Editing a nanobody against a bacterial acyl carrier protein

Target, a bacterial acyl carrier protein: MGEAGREVGGGGLLHEHGGPSGSVGMGGREMRTAEELKELVRQAVGETLRKKDAVLDQQRLGADLGAESIDRIDLTFRLEEAVGKALEDKILFTEPDPTVAELAERLGRMLEKKE

Starting nanobody: EVQLVESGGGLVQAGDSLRLSCTASGRTSSIRLMAWFRQAPGKEREFVSVIRPSVGRTDYADSVRGRFSISADSAKNTVYLQMNSLKPEDTAVYYCAVRLYYDDYEGETVEDRYHWGQGTQVTVSS

The site was largely helical. On the target, hydrophobic I70, I73 and F77 lay among acidic D71, D74, E80 and E81, with basic R78 nearby and a loop carrying R50 and K52 to one side. Numbering is sequential along each chain and follows no antibody scheme. All structures and outcomes were computed, and none was checked by experiment. Each variant was compared with the parent, the best design up to that point.

The first variant combined R57N in CDR2 with Y101W and D103G in CDR3. R57 had rested on target F77, formed a salt bridge with E80 and hydrogen-bonded to the L87 backbone. Y101 had grazed target E81, and D103 had made a backbone hydrogen bond to target R50. Predicted affinity fell, and the starting design remained the parent. N57 kept only F77, W101 stayed marginal and G103 had no stable contact. The lost polar interactions probably mattered, though no single edit could be blamed.

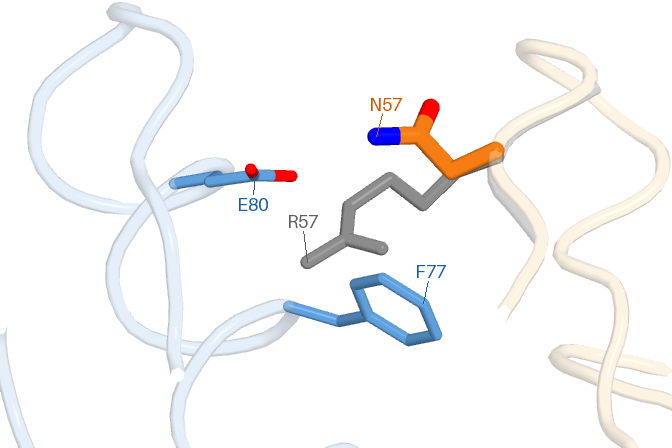
R57N near target F77 and E80, with the old side chain in gray, the new one in orange and target residues in blue. Throughout, dashed lines are the polar contacts of just the one model drawn; the description keeps to bonds found in a majority of the models.

R99K changed a CDR3 arginine that bridged to target D74 and hydrogen-bonded to the backbone of E47 and T48, close to the like charges of R50 and R78. The modelled interaction got much stronger, and this variant became the parent. K99 kept the D74 bridge and T48 bond and lay against target R50. Binder F47 and V50 gained contact with target I70, and binder D59 with target I73, although some hydrogen bonds disappeared. The slimmer lysine may have let the hydrophobic surfaces settle together while preserving the charge pair.

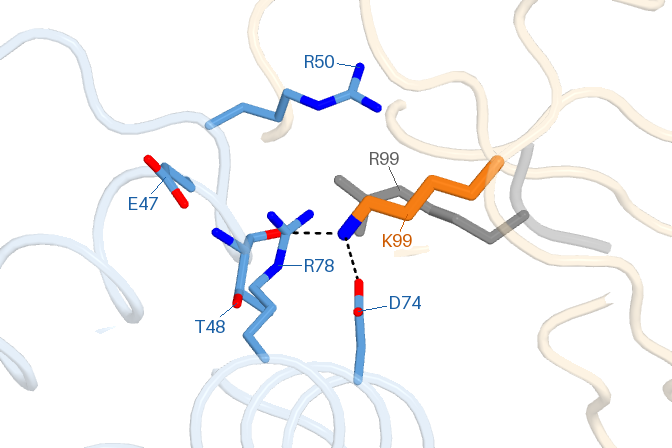
R99K with target E47, T48, R50, D74 and R78.

Next came V55R in CDR2 with Y101R and V110T in CDR3. V55 had lacked a stable contact, Y101 had brushed target R50, and V110 had sat against target E68 and I70. Predicted affinity rose, and all three edits were carried forward. R55 reached target E81, R101 remained peripheral, and T110 kept E68 while hydrogen-bonding to D71. A hydroxyl and an added positive charge plausibly suited these acidic surroundings, but their contributions were not separated.

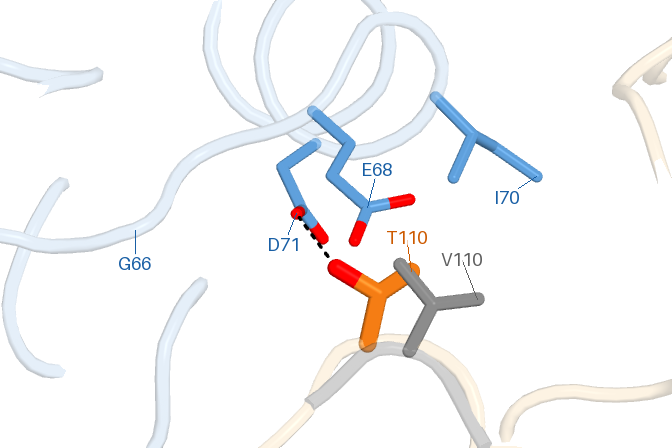
V110T with target G66, E68, I70 and D71.

L33V shortened a CDR1 side chain that lay against target D74 and F77. The result was a large fall in predicted affinity, and the edit was dropped. The pose shifted, V33 touched target I70 instead, and binder L100 lost its backbone hydrogen bond to target R50. Valine is hydrophobic too, but probably lacked the reach to hold the F77 contact.

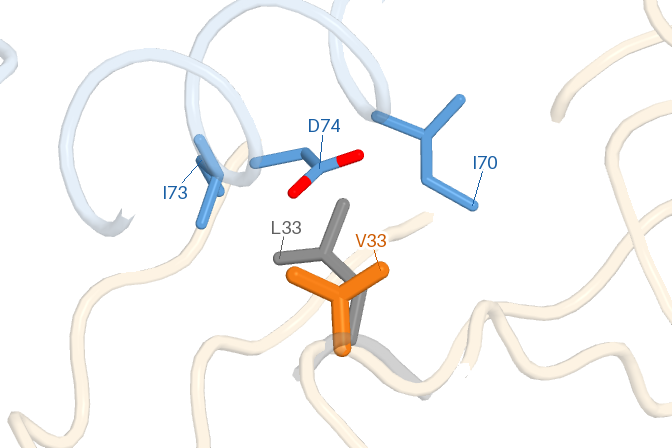
L33V with target I70, I73 and D74.

D59E lengthened a CDR2 residue that touched target I73 and sat near the negative charge of D89. Predicted affinity held about steady, so the parent stayed. E59 added contact with target F77 but also approached acidic E88. Better packing and extra repulsion may have cancelled.

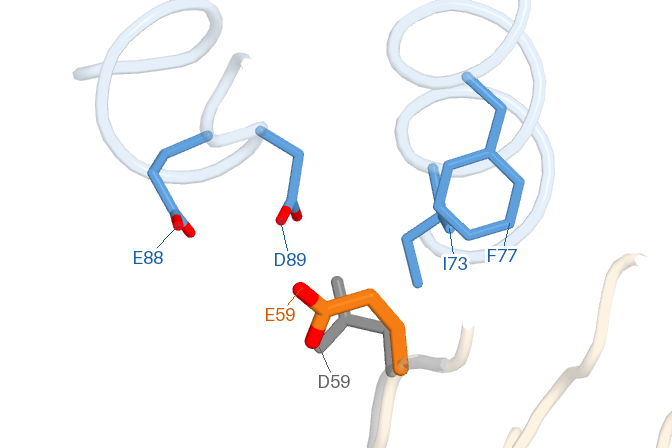
D59E with target I73, F77, E88 and D89.

In CDR1, R32T replaced an arginine that bridged to target D74 and lay against R78 despite their shared charge. The modelled interaction became much weaker, and R32 was kept. T32 had no lasting contact with the target, and the salt bridge from binder E106 to target K52 also went. Pairing with D74 was apparently worth more than any repulsion from R78.

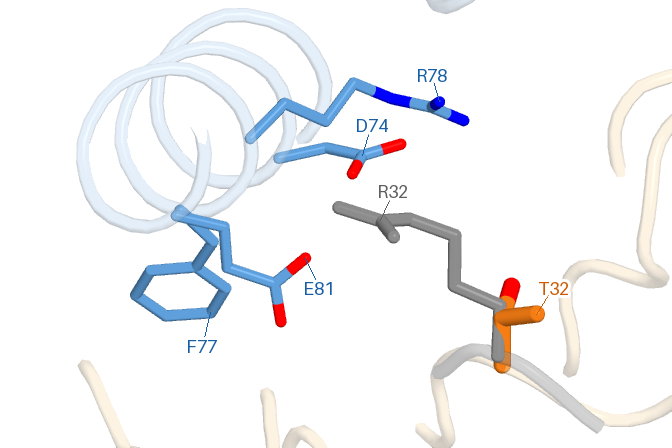
R32T with target D74, F77, R78 and E81.

R113K altered a CDR3 residue that packed against target L49 and R50 and formed a salt bridge with D71. Predicted affinity fell, leaving the parent in place. K113 kept the same partners, so its own contacts did not explain the result. Elsewhere, binder Y102 and Y105 gained contact with target R50 while binder E106 lost target K52. Arginine's broad guanidinium group may have supported a better arrangement of the loop.

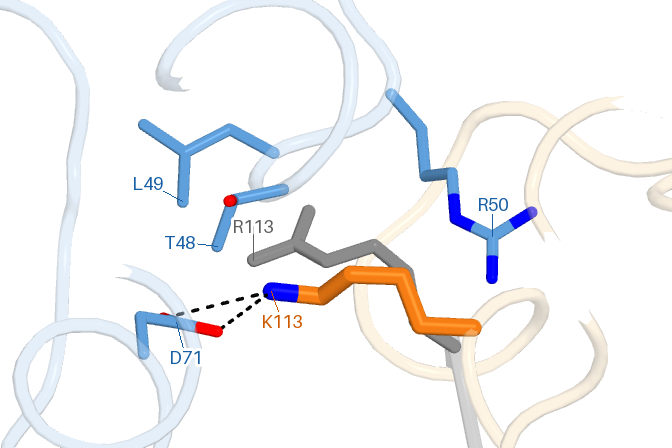
R113K with target T48, L49, R50 and D71.

Y105E put an acid in place of a CDR3 tyrosine that only skimmed target R50. The modelled interaction was essentially unchanged, and the edit was not kept. E105 hovered by target R50 and K52 without forming a salt bridge, while binder E106 lost its bridge to K52. Opposite charges nearby seemed to offer little at this edge of the site.

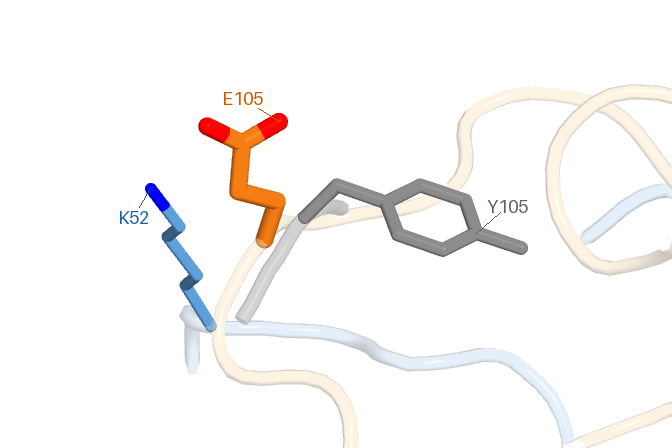
Y105E beside target K52.

R55Y, Y105G and T110V were then tried together. R55 had touched target E81, Y105 had grazed R50, and T110 had contacted E68 and hydrogen-bonded to D71. Predicted affinity stayed about level, and the parent was retained. Y55 hydrogen-bonded to target E80 and E81, G105 remained marginal, and V110 traded D71 for I70. Binder R32 also gained a bridge to target E81. These gains may have offset the missing hydroxyl at 110, or that hydroxyl may have mattered little.

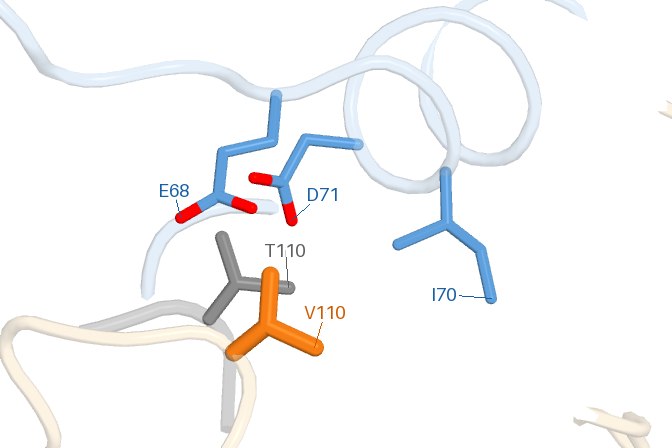
T110V with target E68, I70 and D71.

Another variant joined T58N and D59E in CDR2 with T110L. T58 had only brushed target F77, D59 had touched I73 near D89, and T110 had contacted E68 and D71. There was no clear change in the modelled interaction, and the parent stood. N58 stayed peripheral, E59 again reached target F77, and L110 kept only E68. The hydrogen bond to D71 again looked dispensable, at least alongside other edits.

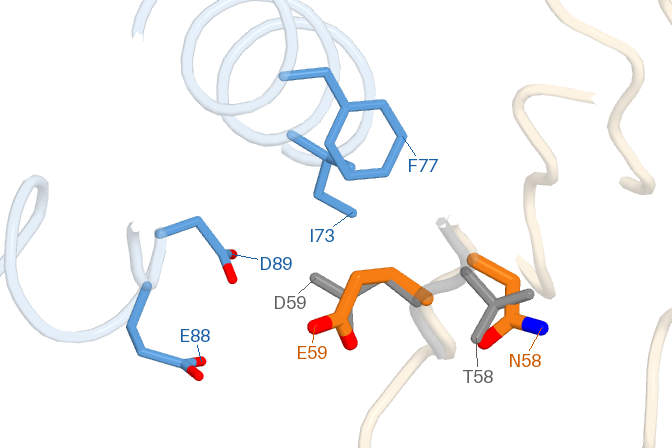
D59E and T58N with target I73, F77, E88 and D89.

L33H and A35P in CDR1 were combined with R52K in CDR2. L33 had lain on target D74 and F77, A35 had grazed I70, and binder R52 had touched F77 and bridged to E81. Predicted affinity fell steeply, and none of the edits was kept. H33 retained D74 but lost F77, P35 and binder K52 kept their predecessors' partners, and binder R55 left target E81. Losing F77 at position 33 echoed L33V, although proline could also have disturbed the backbone.

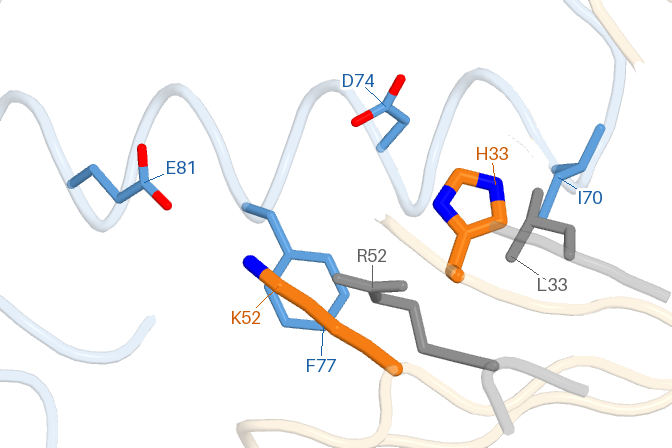
R52K and L33H with target I70, D74, F77 and E81.

R113M removed the charge from the arginine that lay on target L49 and R50 and paired with D71. The modelled interaction weakened, so R113 stayed. M113 preserved the packing but could not form the salt bridge, and binder E106 again lost target K52. Since lysine had kept the bridge and also fared worse, this position appeared to favor arginine's shape as well as its charge.

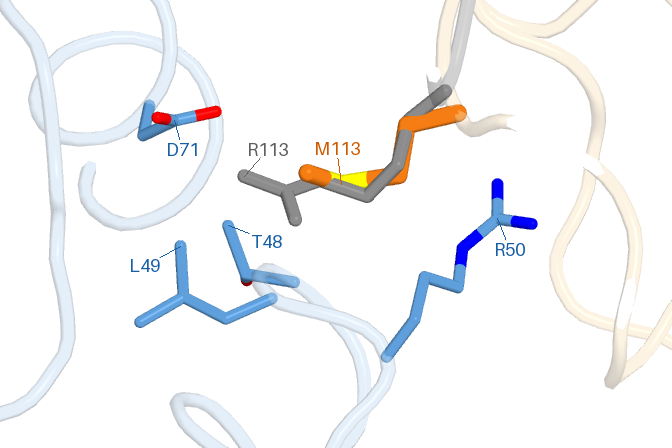
R113M with target T48, L49, R50 and D71.

E106R reversed the charge of the CDR3 residue that paired with target K52. Predicted affinity hardly moved, and the parent was unchanged. R106 gave up that bridge and lay against target R50, a like charge. The bridge thus seemed to contribute little, which made its loss an unlikely explanation for the earlier declines.

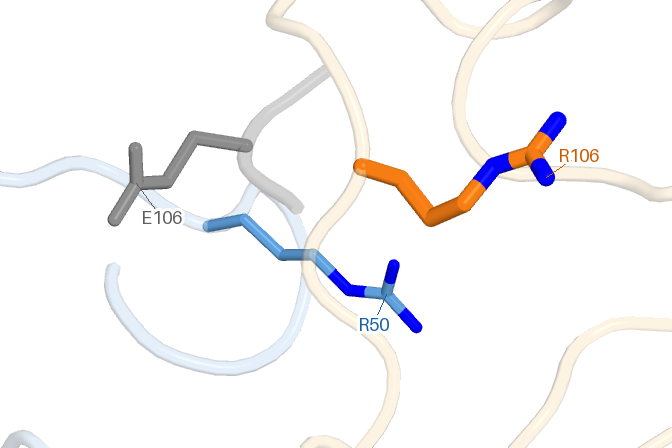
E106R beside target R50.

R57M, D59Y and T110R came as a set. R57 had engaged target F77, E80 and the L87 backbone, D59 had touched I73, and T110 had contacted E68 and D71. The modelled interaction got far weaker, and the set was discarded. M57 still lay against target F77 and E80 but lost the salt bridge and backbone bond. Y59 spread over target I73, F77 and D89, R110 found no stable partner, and binder V50 lost target I70. The polar losses at 57 were a plausible cause, though the bulkier residues at 59 and 110 could have contributed.

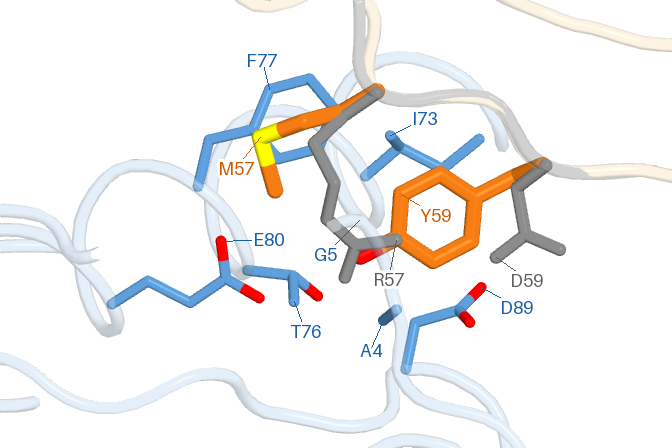
R57M and D59Y with target residues including I73, F77, E80 and D89.

R57Y, on its own, put an aromatic ring in place of the arginine that touched target F77, bridged to E80 and bonded to the L87 backbone. Predicted affinity dropped sharply, and the parent was kept. The variant could not be placed on the target with confidence, so its contacts were uncertain. Tyrosine cannot supply the charge pair with E80, a loss shared by the asparagine and methionine variants.

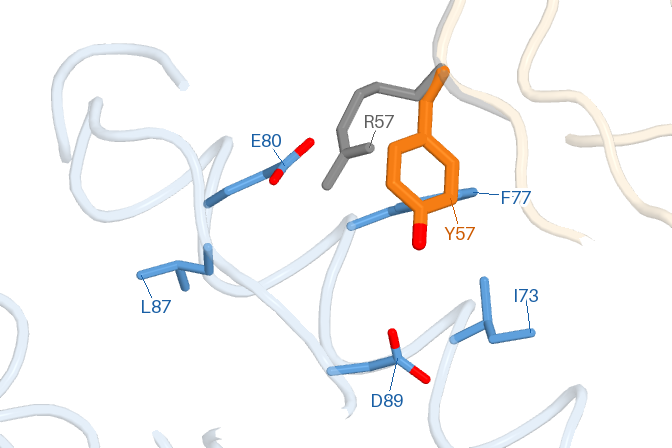
R57Y laid onto the parent's pose, with target I73, F77, E80, L87 and D89.

The best design overall carried V55R, R99K, Y101R and V110T. Its interface was confidently modelled, and its predicted affinity was far above that of the starting nanobody.

Final sequence: EVQLVESGGGLVQAGDSLRLSCTASGRTSSIRLMAWFRQAPGKEREFVSVIRPSRGRTDYADSVRGRFSISADSAKNTVYLQMNSLKPEDTAVYYCAVKLRYDDYEGETTEDRYHWGQGTQVTVSS

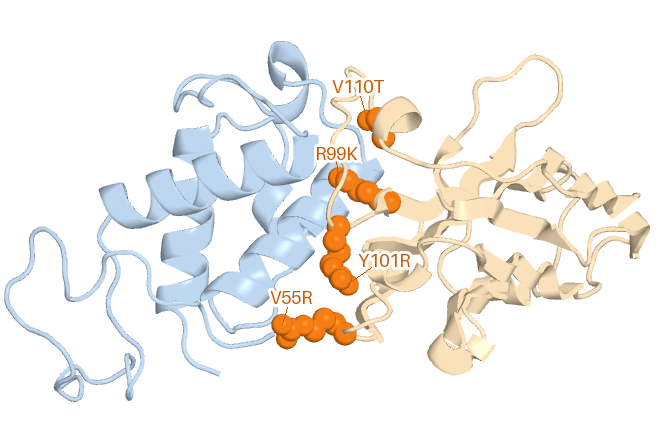
The final complex, with the target in pale blue, the binder in pale orange and the side chains that differ from the start as orange spheres.

The predictions favored a binder that covered the target's hydrophobic I70, I73 and F77 and met the surrounding acids with well-fitted positive side chains. Binder F37, F47, V50 and Y114 supplied much of that cover, though they were never edited, and leucine at 33 reached F77 where valine and histidine did not. Arginine was preferred at binder 32 for target D74, at 57 for E80 and the L87 backbone, and at 113 for D71. At binder 99, also facing D74, lysine gave the largest predicted gain, so the two basic residues were not interchangeable.

Binder 105 and 106 tolerated changes of charge, and 59 accepted either acid. Positions 55 and 110 had some latitude, though they were only tested alongside other edits. The changes to avoid, by these predictions, were shortening L33, replacing the arginines at 32, 57 or 113, and giving up their salt bridges for uncharged packing alone.